# Side-chain substitutions in a nanobody against flavin reductase RutF

The target was the flavin reductase (DIM6/NTAB) family NADH-FMN oxidoreductase RutF from Micromonospora, possibly a single domain of it.

Target sequence: MDEDDLSVPHRPDTGWLCADCARPWPCPIFRGRLRILYHRESDKLVTFMEHFRERAAEELTDLSPAEIEARFLGWISDPPPRRRLRSI

Starting nanobody binder, numbered sequentially along the chain: QVQLQESGGGLVQAGGSLRLSCAASERVFIFYDVGWFRQAPGREREFLAQINSSGTRIYYAESVKDRTTISRDNAKNTVYLEMNNLNADDTGIYFCAATLFAVPGRESYYDYWGQGTQVTVSS

Modelled complex:
Amino acid sequence: MDEDDLSVPHRPDTGWLCADCARPWPCPIFRGRLRILYHRESDKLVTFMEHFRERAAEELTDLSPAEIEARFLGWISDPPPRRRLRSI
Amino acid sequence: QVQLQESGGGLVQAGGSLRLSCAASERVFIFYDVGWFRQAPGREREFLAQINSSGTRIYYAESVKDRTTISRDNAKNTVYLEMNNLNADDTGIYFCAATLFAVPGRESYYDYWGQGTQVTVSS
């Protein structure tokens, strides 16, 4: 199991990819950090992510509003996918 | 969301020092890079320094690097700017700002800004 190395920041680049792992930001590692920080406070996590969703919607014009919403907000209510996806 | 509040401004004599604080409202601040900027009357806002989230990478504007220190204390959710040997050209409003983007010193990528604190250097 790979541990989250907090010295690696996992920040978005100007194209909204993670600068460290090249996955769409927020990447799985950063999502995990936010779930820990906002444990049992998903309303505050939504408020935090809404700021980035609004900016991304102006910059990622190739994505539909539904795709933007899923990427920036849709993951918040789901359990971490690796622990659940293996059952089915 | 992240609200930033600068403090520590005021009147300083030439040759003196300033020590500013930037306190954040939210713990998520520990993931942010923080920069300090200043704006003198009638001039464009000027980048001074940036510190990464862990405090291990620091970037200074060349014009001030010999007398400026940026630091952070993530336990206190606060970033500090110290500048020594002040002169009249250091007069202005000092701002802290925070970004998650990996673009040091580029003002347009700082998402959250404090309201600023006035520093006035008397001769």
């Amino acid at each position: 199991m790979d541990e989250d190395d907090l010295s690696v920041p996992h920040r978005p680049d100007t194209g909204w990819l993670c600068a460290d792992c090249a996955r769409p930001w927020p990447c799985p590692i950063f999502r995990g950090r936010l779930r820990i920080l906002y444990h049992r406070e998903s309303d505050k996590l939504v408020t935090f992510m809404e700021h980035f969703r609004e900016r991304a919607a102006e910059e990622l014009t190739d994505l539909s509003p539904a795709e933007i919403e899923a990427r920036f907000l849709g993951w918040i209510s789901d359990p971490p996918p690796r622990r659940r996806l293996r059952s089915i | 969301q992240v609200q930033l509040q600068e403090s520590g401004g005021g009147l300083v004599q030439a040759g003196g020092s300033l020590r500013l604080s930037c306190a954040a409202s939210e713990r998520v601040f520990i993931f942010y890079d923080v920069g300090w900027f200043r704006q003198a009357p009638g001039r464009e806002r000027e980048f001074l320094a940036q510190i990464n989230s862990s405090g291990t990478r620091i970037y200074y504007a060349e014009s001030v690097k010999d007398r400026t220190t940026i630091s952070r204390d993530n336990a206190k959710n606060t970033v500090y700017l110290e500048m020594n040997n002040l002169n009249a050209d250091d007069t202005g409003i000092y701002f802290c700002a925070a970004t998650l983007f990996a673009v040091p010193g580029r003002e347009s990528y700082y998402d959250y800004w404090g309201q600023g604190t006035q520093v006035t250097v008397s001769s």

All structures and outcomes below are computed predictions, and none was tested experimentally.

## 1. F31Q and F101Q

Binder Phe31 (CDR1) packed against target Phe30 and Arg33, and binder Phe101 (CDR3) against target Pro12, Trp16 and Arg55. With F31Q and F101Q, the complex was predicted to be much less stable than with the starting design. No reliable binding geometry emerged. Exchanging two rings for polar amides probably removed too much nonpolar contact.

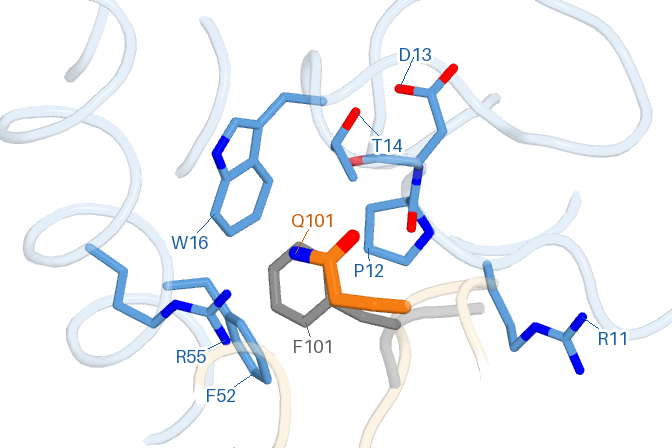
F101Q near target Pro12, Trp16 and Arg55, with the old side chain in gray, the new one in orange and target residues in blue. The close-ups each come from a single predicted structure, whose polar contacts are dashed; the text goes by what most predictions agree on, which may be fewer bonds.

## 2. T99V and F101I

In CDR3, binder Thr99 only grazed target Arg11, while Phe101 lay against target Pro12, Trp16 and Arg55. When T99V and F101I were applied, predicted binding went down. Val99 remained peripheral. Ile101 kept target Pro12 and Trp16 and added Asp13 and Thr14, but lost Arg55. The short, branched side chain may have lacked the reach to span this site.

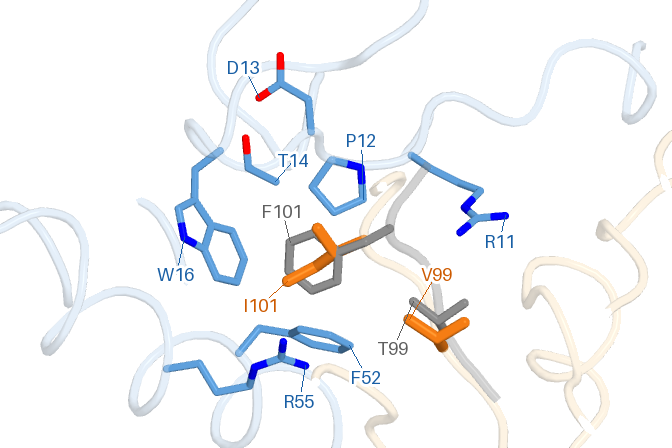
F101I and T99V with target Arg11, Pro12, Trp16 and Arg55.

## 3. Y32I and F101E

Binder Tyr32 (CDR1) rested on target Phe48, and binder Phe101 on target Pro12, Trp16 and Arg55. According to the model, Y32I with F101E greatly decreased binding. The binder could not be placed with confidence. Position 32 had lost its ring, and a carboxylate at 101 may have been poorly suited to the neighborhood of target Asp13.

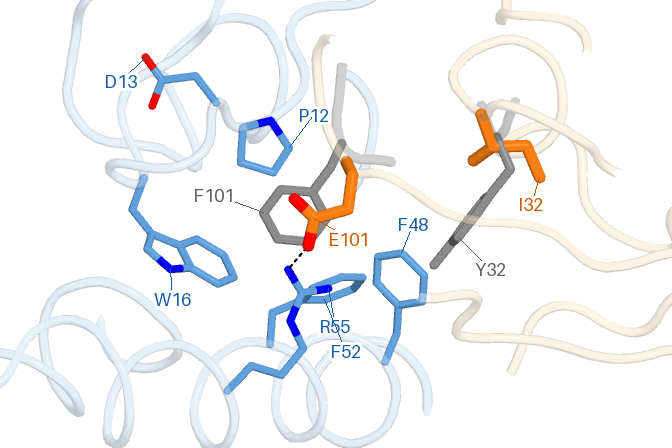
F101E and Y32I with target Asp13, Trp16, Phe48 and Arg55.

## 4. V28E and L100D

Binder Val28 (CDR1) contacted target Leu37, Tyr38 and Phe48, and binder Leu100 (CDR3) contacted target Trp25, Phe30 and Phe52. Predicted affinity with V28E and L100D showed a steep decline from the running best, still the starting design. No dependable complex was obtained. Both substitutions put charges into hydrophobic patches, where shedding water would probably be costly.

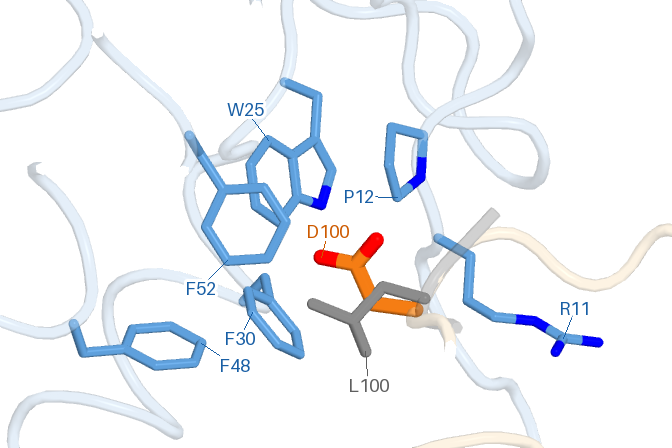
L100D laid onto the earlier design's pose, near target Trp25, Phe30 and Phe52.

## 5. S54L and T99I

Binder Ser54 (CDR2) had no consistent target contact, and Thr99 only brushed target Arg11. The variant with S54L and T99I was predicted to bind better than the running best, and both substitutions were carried forward. Leu54 packed against target Ser7, Ile99 stayed marginal, and binder Arg27 gained target Leu37. The longer side chain at 54 plausibly extended the interface, although Ile99 could have helped by shaping CDR3.

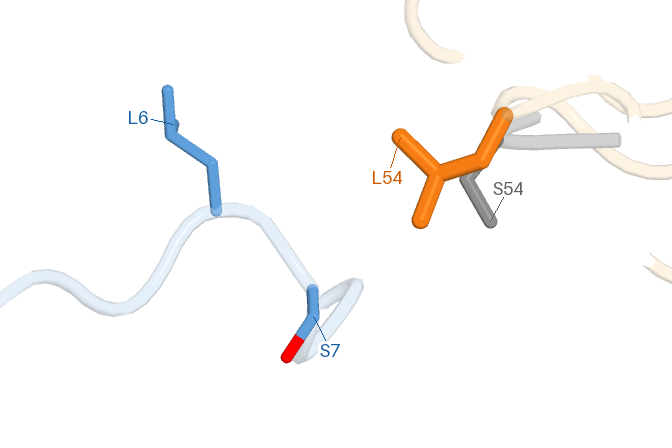
S54L beside target Leu6 and Ser7.

## 6. L100F and Y109R

Binder Leu100 now packed against target Arg11, Pro12, Trp25, Phe30 and Phe52, with a backbone hydrogen bond to Arg11. Binder Tyr109 (CDR3) touched target Thr14. L100F with Y109R was likely a setback, according to the prediction. Phe100 kept the same partners, whereas Arg109 lay close to target Arg55, and binder Tyr32 lost target Phe48. Charge repulsion or crowding by the larger ring could have been responsible.

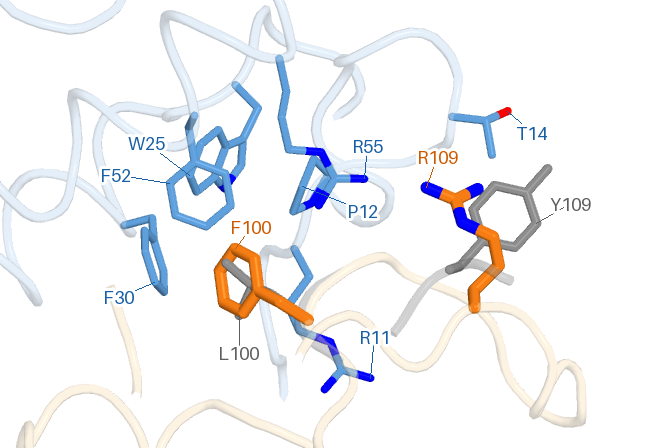
L100F and Y109R with target Trp25, Phe30, Phe52 and Arg55.

## 7. F31S and Y32E

Binder Phe31 covered target Phe30 and Arg33, and binder Tyr32 covered target Phe48. Once the binder acquired F31S and Y32E, the predicted complex was far less stable. Its arrangement was too uncertain to assign contacts. A small hydroxyl and a carboxylate were probably poor replacements for two rings facing aromatic surface.

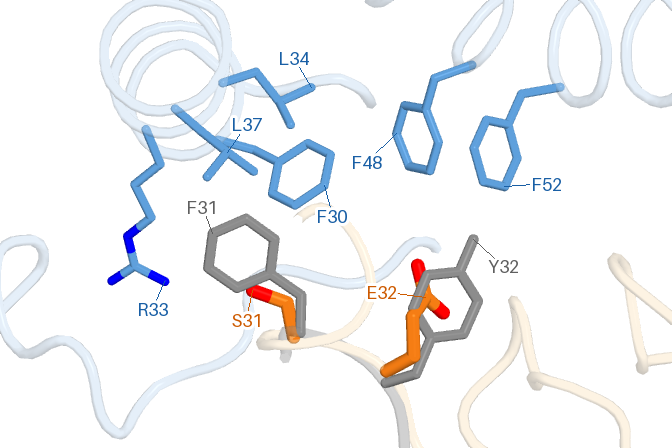
F31S and Y32E with target Phe30, Arg33, Phe48 and Phe52.

## 8. D33N and F101I

Binder Asp33 (CDR1) formed a salt bridge with target Arg11, and binder Phe101 contacted target Pro12, Asp13, Trp16, Phe52 and Arg55. With D33N and F101I applied, predicted binding fell sharply. Neutral Asn33 scarcely reached Arg11. Ile101 gained target Thr14 but lost Phe52 and Arg55, and binder Leu100 lost target Phe30. The drop exceeded that of design 2, which also carried F101I, suggesting that the salt bridge mattered, although the designs differed elsewhere too.

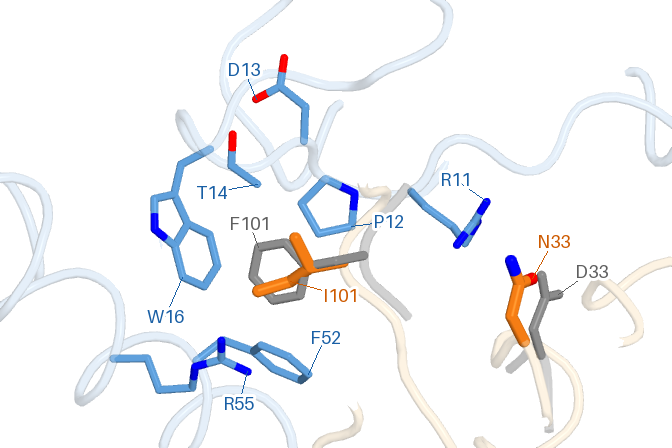
F101I and D33N with target Arg11, Trp16, Phe52 and Arg55.

## 9. F101K and A102V

Binder Phe101 spanned target Pro12, Asp13, Trp16, Phe52 and Arg55, while binder Ala102 (CDR3) made a backbone-to-backbone hydrogen bond with target Pro12. In the model, F101K with A102V increased binding, and this design became the running best.

Lys101 lay along target Pro12, Asp13, Thr14 and Trp16, made a backbone hydrogen bond to Arg11, and formed a salt bridge with Glu59 despite the nearby positive Arg55. Val102 kept the Pro12 bond and added target Arg11 and Ala19. Binder Phe31 gained target Leu6 and Pro9, though some contacts elsewhere were lost. Lysine may have suited the site because its long hydrocarbon stem preserved packing while its tip reached an acid, but its contribution was not separated from that of Val102.

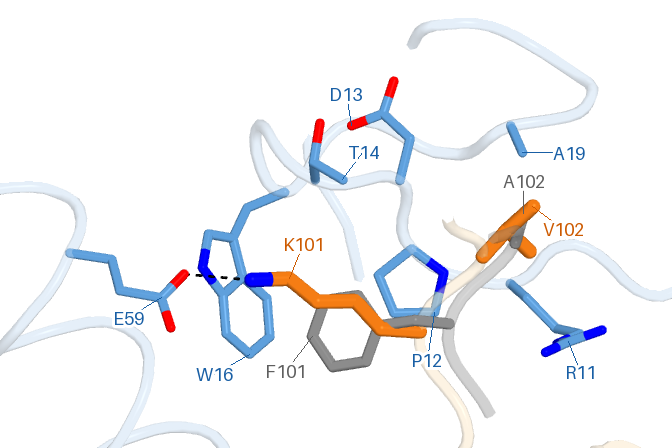
F101K and A102V with target Pro12, Trp16, Ala19 and Glu59.

## 10. Y32F and Y112K

Binder Tyr32 packed against target Phe48, and binder Tyr112 (CDR3) against target His51. Predicted affinity with Y32F and Y112K improved on the running best, and both were retained. Phe32 contacted target Phe52 as well as Phe48, while Lys112 had no lasting partner. Binder Glu26 gained a hydrogen bond to target Tyr38, and binder Val28 regained packing there. Removing the hydroxyl may have let the ring at 32 settle into the aromatic patch.

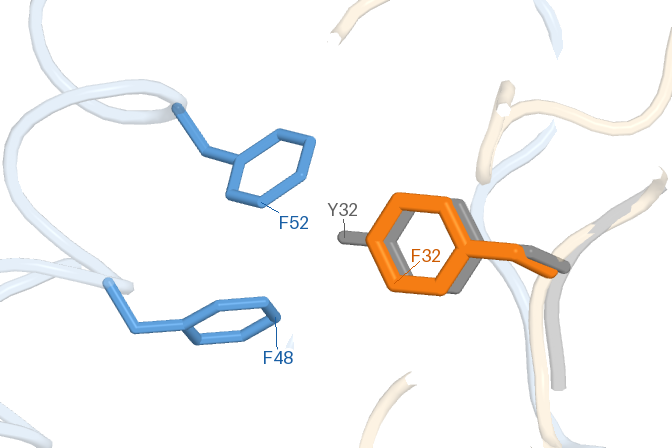
Y32F against target Phe48 and Phe52.

## 11. L54F and V102L

Binder Leu54 touched target Ser7, and binder Val102 packed against target Arg11 and Ala19. The variant with L54F and V102L was predicted to bind worse than the running best. Phe54 added target Leu6 and Pro9, but Leu102 lost Ala19, and binder Phe31 lost both Pro9 and its backbone hydrogen bond to target Arg11. The larger side chains may have displaced useful contacts in making their own.

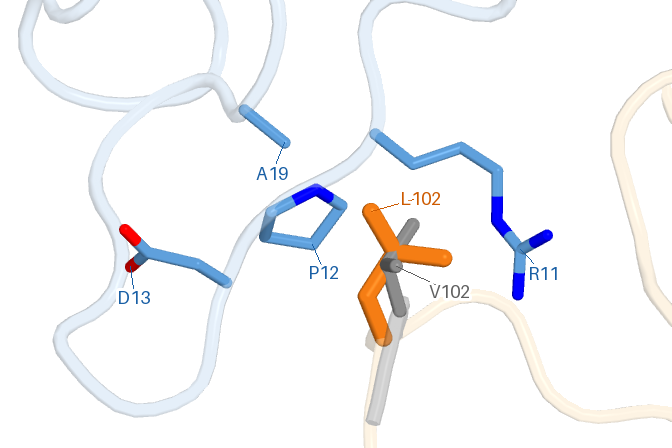
V102L with target Arg11, Pro12, Asp13 and Ala19.

## 12. P104G and D111N

In CDR3, binder Pro104 lightly touched target Thr14, while Asp111 hydrogen-bonded to target His51 and packed against His51 and Phe52. P104G with D111N was predicted to be a major setback. No trustworthy docking resulted. Glycine may have loosened the loop, and asparagine removed a negative charge near target His51 and Arg55.

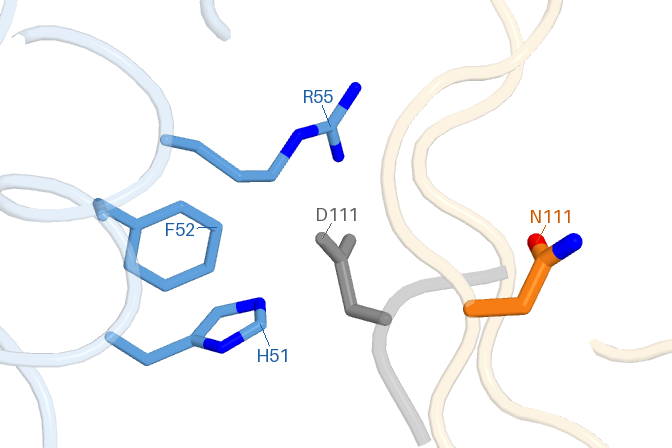
D111N laid onto the earlier design's pose, near target His51, Phe52 and Arg55.

## 13. F31V and F32Y

Binder Phe31 contacted target Leu6, Pro9, Phe30 and Arg33, with a backbone hydrogen bond to Arg11. Binder Phe32 lay on target Phe48 and Phe52. With F31V and F32Y, the complex was expected to be much less stable. Val31 retained only Phe30, and Tyr32 only Phe48. Because earlier designs had tolerated Tyr32, the smaller side chain at 31 was probably the greater problem.

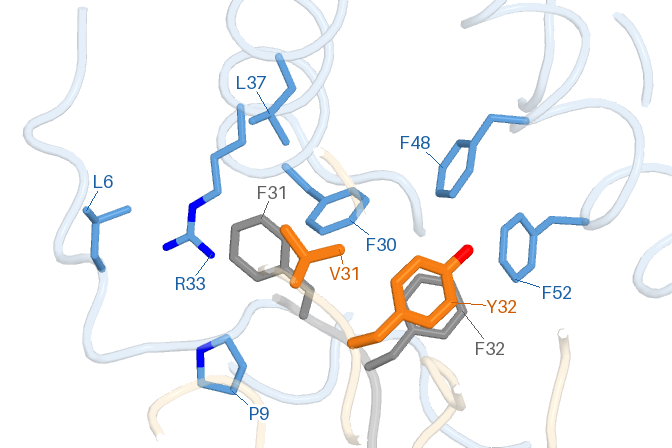
F31V and F32Y with target Leu6, Pro9, Phe30, Phe48 and Phe52.

## 14. F31L and S53A

Binder Phe31 bridged the target loop at Leu6 and Pro9 and the helical Phe30 and Arg33, while binder Ser53 (CDR2) skimmed target Pro9 and Arg11. When F31L and S53A were introduced, predicted binding dropped steeply. Leu31 contacted target Phe30, Arg33 and Leu37 but lost the loop, and Ala53 had no stable contact. Hydrophobicity alone appeared insufficient at 31, although an effect of S53A could not be excluded.

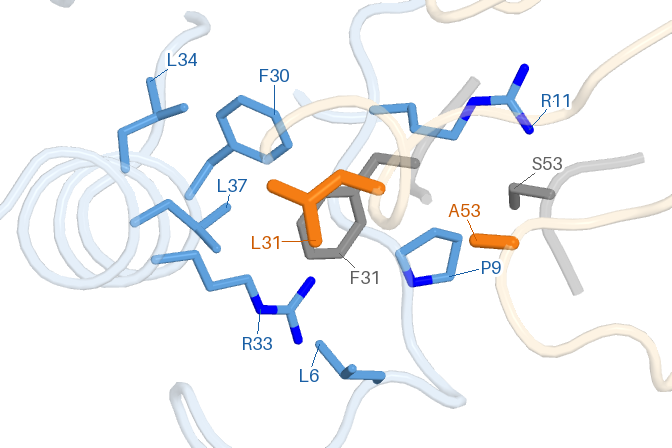
F31L and S53A with target Leu6, Pro9, Phe30, Arg33 and Leu37.

## 15. F32S and P104F

Binder Phe32 packed against target Phe48 and Phe52, and binder Pro104 made only glancing contact with target Thr14. According to the model, F32S with P104F strongly decreased binding. The binder's position was unresolved. Serine probably left the aromatic patch uncovered, while replacing proline may have altered the CDR3 conformation.

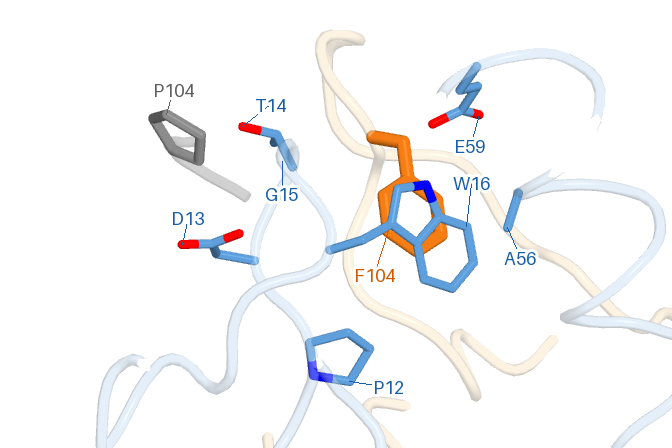
P104F laid onto the earlier design's pose, near target Thr14, Trp16 and Glu59.

## 16. E26F and L54Y

Binder Glu26 (CDR1) hydrogen-bonded to and packed against target Tyr38, and binder Leu54 touched target Ser7. Predicted affinity with E26F and L54Y declined markedly from the running best. Phe26 contacted target Phe48 instead, and Tyr54 hydrogen-bonded to the backbone of target Leu6. Binder Arg27 engaged target Leu37 and Tyr38, but binder Val28 lost both. This rearrangement of CDR1 contacts may have cost more than the new bonds supplied.

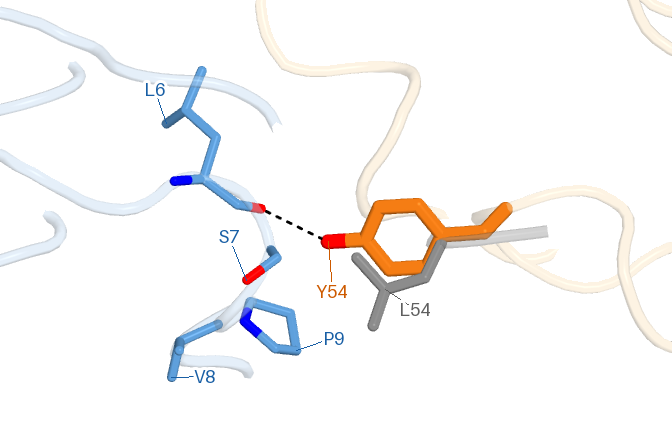
L54Y beside target Leu6, Ser7, Val8 and Pro9.

## 17. D33Y and D111Y

Binder Asp33 held the salt bridge to target Arg11, and binder Asp111 the hydrogen bond to target His51. The variant with D33Y and D111Y was predicted to bind far worse than the running best. Tyr33 hydrogen-bonded to and packed against Arg11, and Tyr111 packed against target Phe48, His51 and Phe52 without the hydrogen bond. Binder Phe31 lost target Leu6 and Pro9. The added bulk apparently did not compensate for losing two carboxylates.

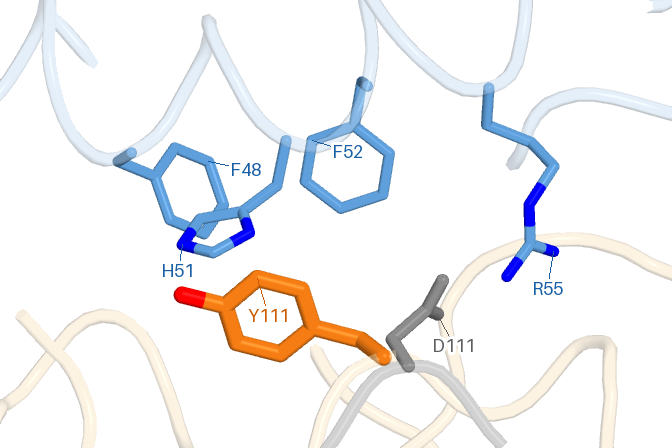
D111Y with target Phe48, His51, Phe52 and Arg55.

## Final design and target preferences

Design 10 was the best overall and was predicted to bind far better than the starting nanobody, with a confidently modelled interface. It carried Y32F, S54L, T99I, F101K, A102V and Y112K.

Final sequence: QVQLQESGGGLVQAGGSLRLSCAASERVFIFFDVGWFRQAPGREREFLAQINSLGTRIYYAESVKDRTTISRDNAKNTVYLEMNNLNADDTGIYFCAAILKVVPGRESYYDKWGQGTQVTVSS

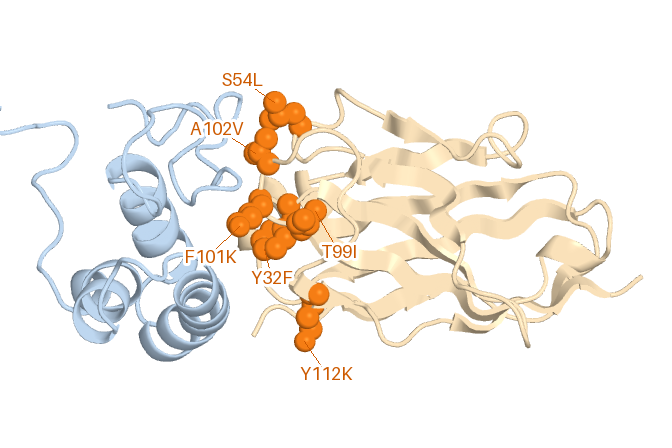
The final complex, with the target in pale blue, the binder in pale orange and side chains that differ from the start as orange spheres.

Substitutions were always made in pairs, so preferences at single positions remained inferences. The predictions favored a hydrophobic core on the binder: Phe31 spanning target Leu6, Pro9, Phe30 and Arg33, Phe32 on target Phe48 and Phe52, Val28 on target Leu37, Tyr38 and Phe48, and Leu100 on target Trp25 and Phe52.

Around that core, they favored polar partners matched to the target: binder Asp33 for target Arg11, Asp111 for His51, Glu26 for Tyr38, and the long, positive Lys101 running past Trp16 to Glu59. Moderate aliphatic side chains suited the edges, with binder Leu54 at target Ser7 and Val102 at target Ala19, beside the backbone bond to Pro12.

On the binder, the predictions disfavored smaller or polar residues at 31 and 32, acids at 28, 100 and 101, a short branched residue at 101, and loss of either aspartate or of Pro104. They also argued against arginine at 109, next to target Arg55, and against added bulk at 26, 54 and 102, where new contacts came with the loss of established ones.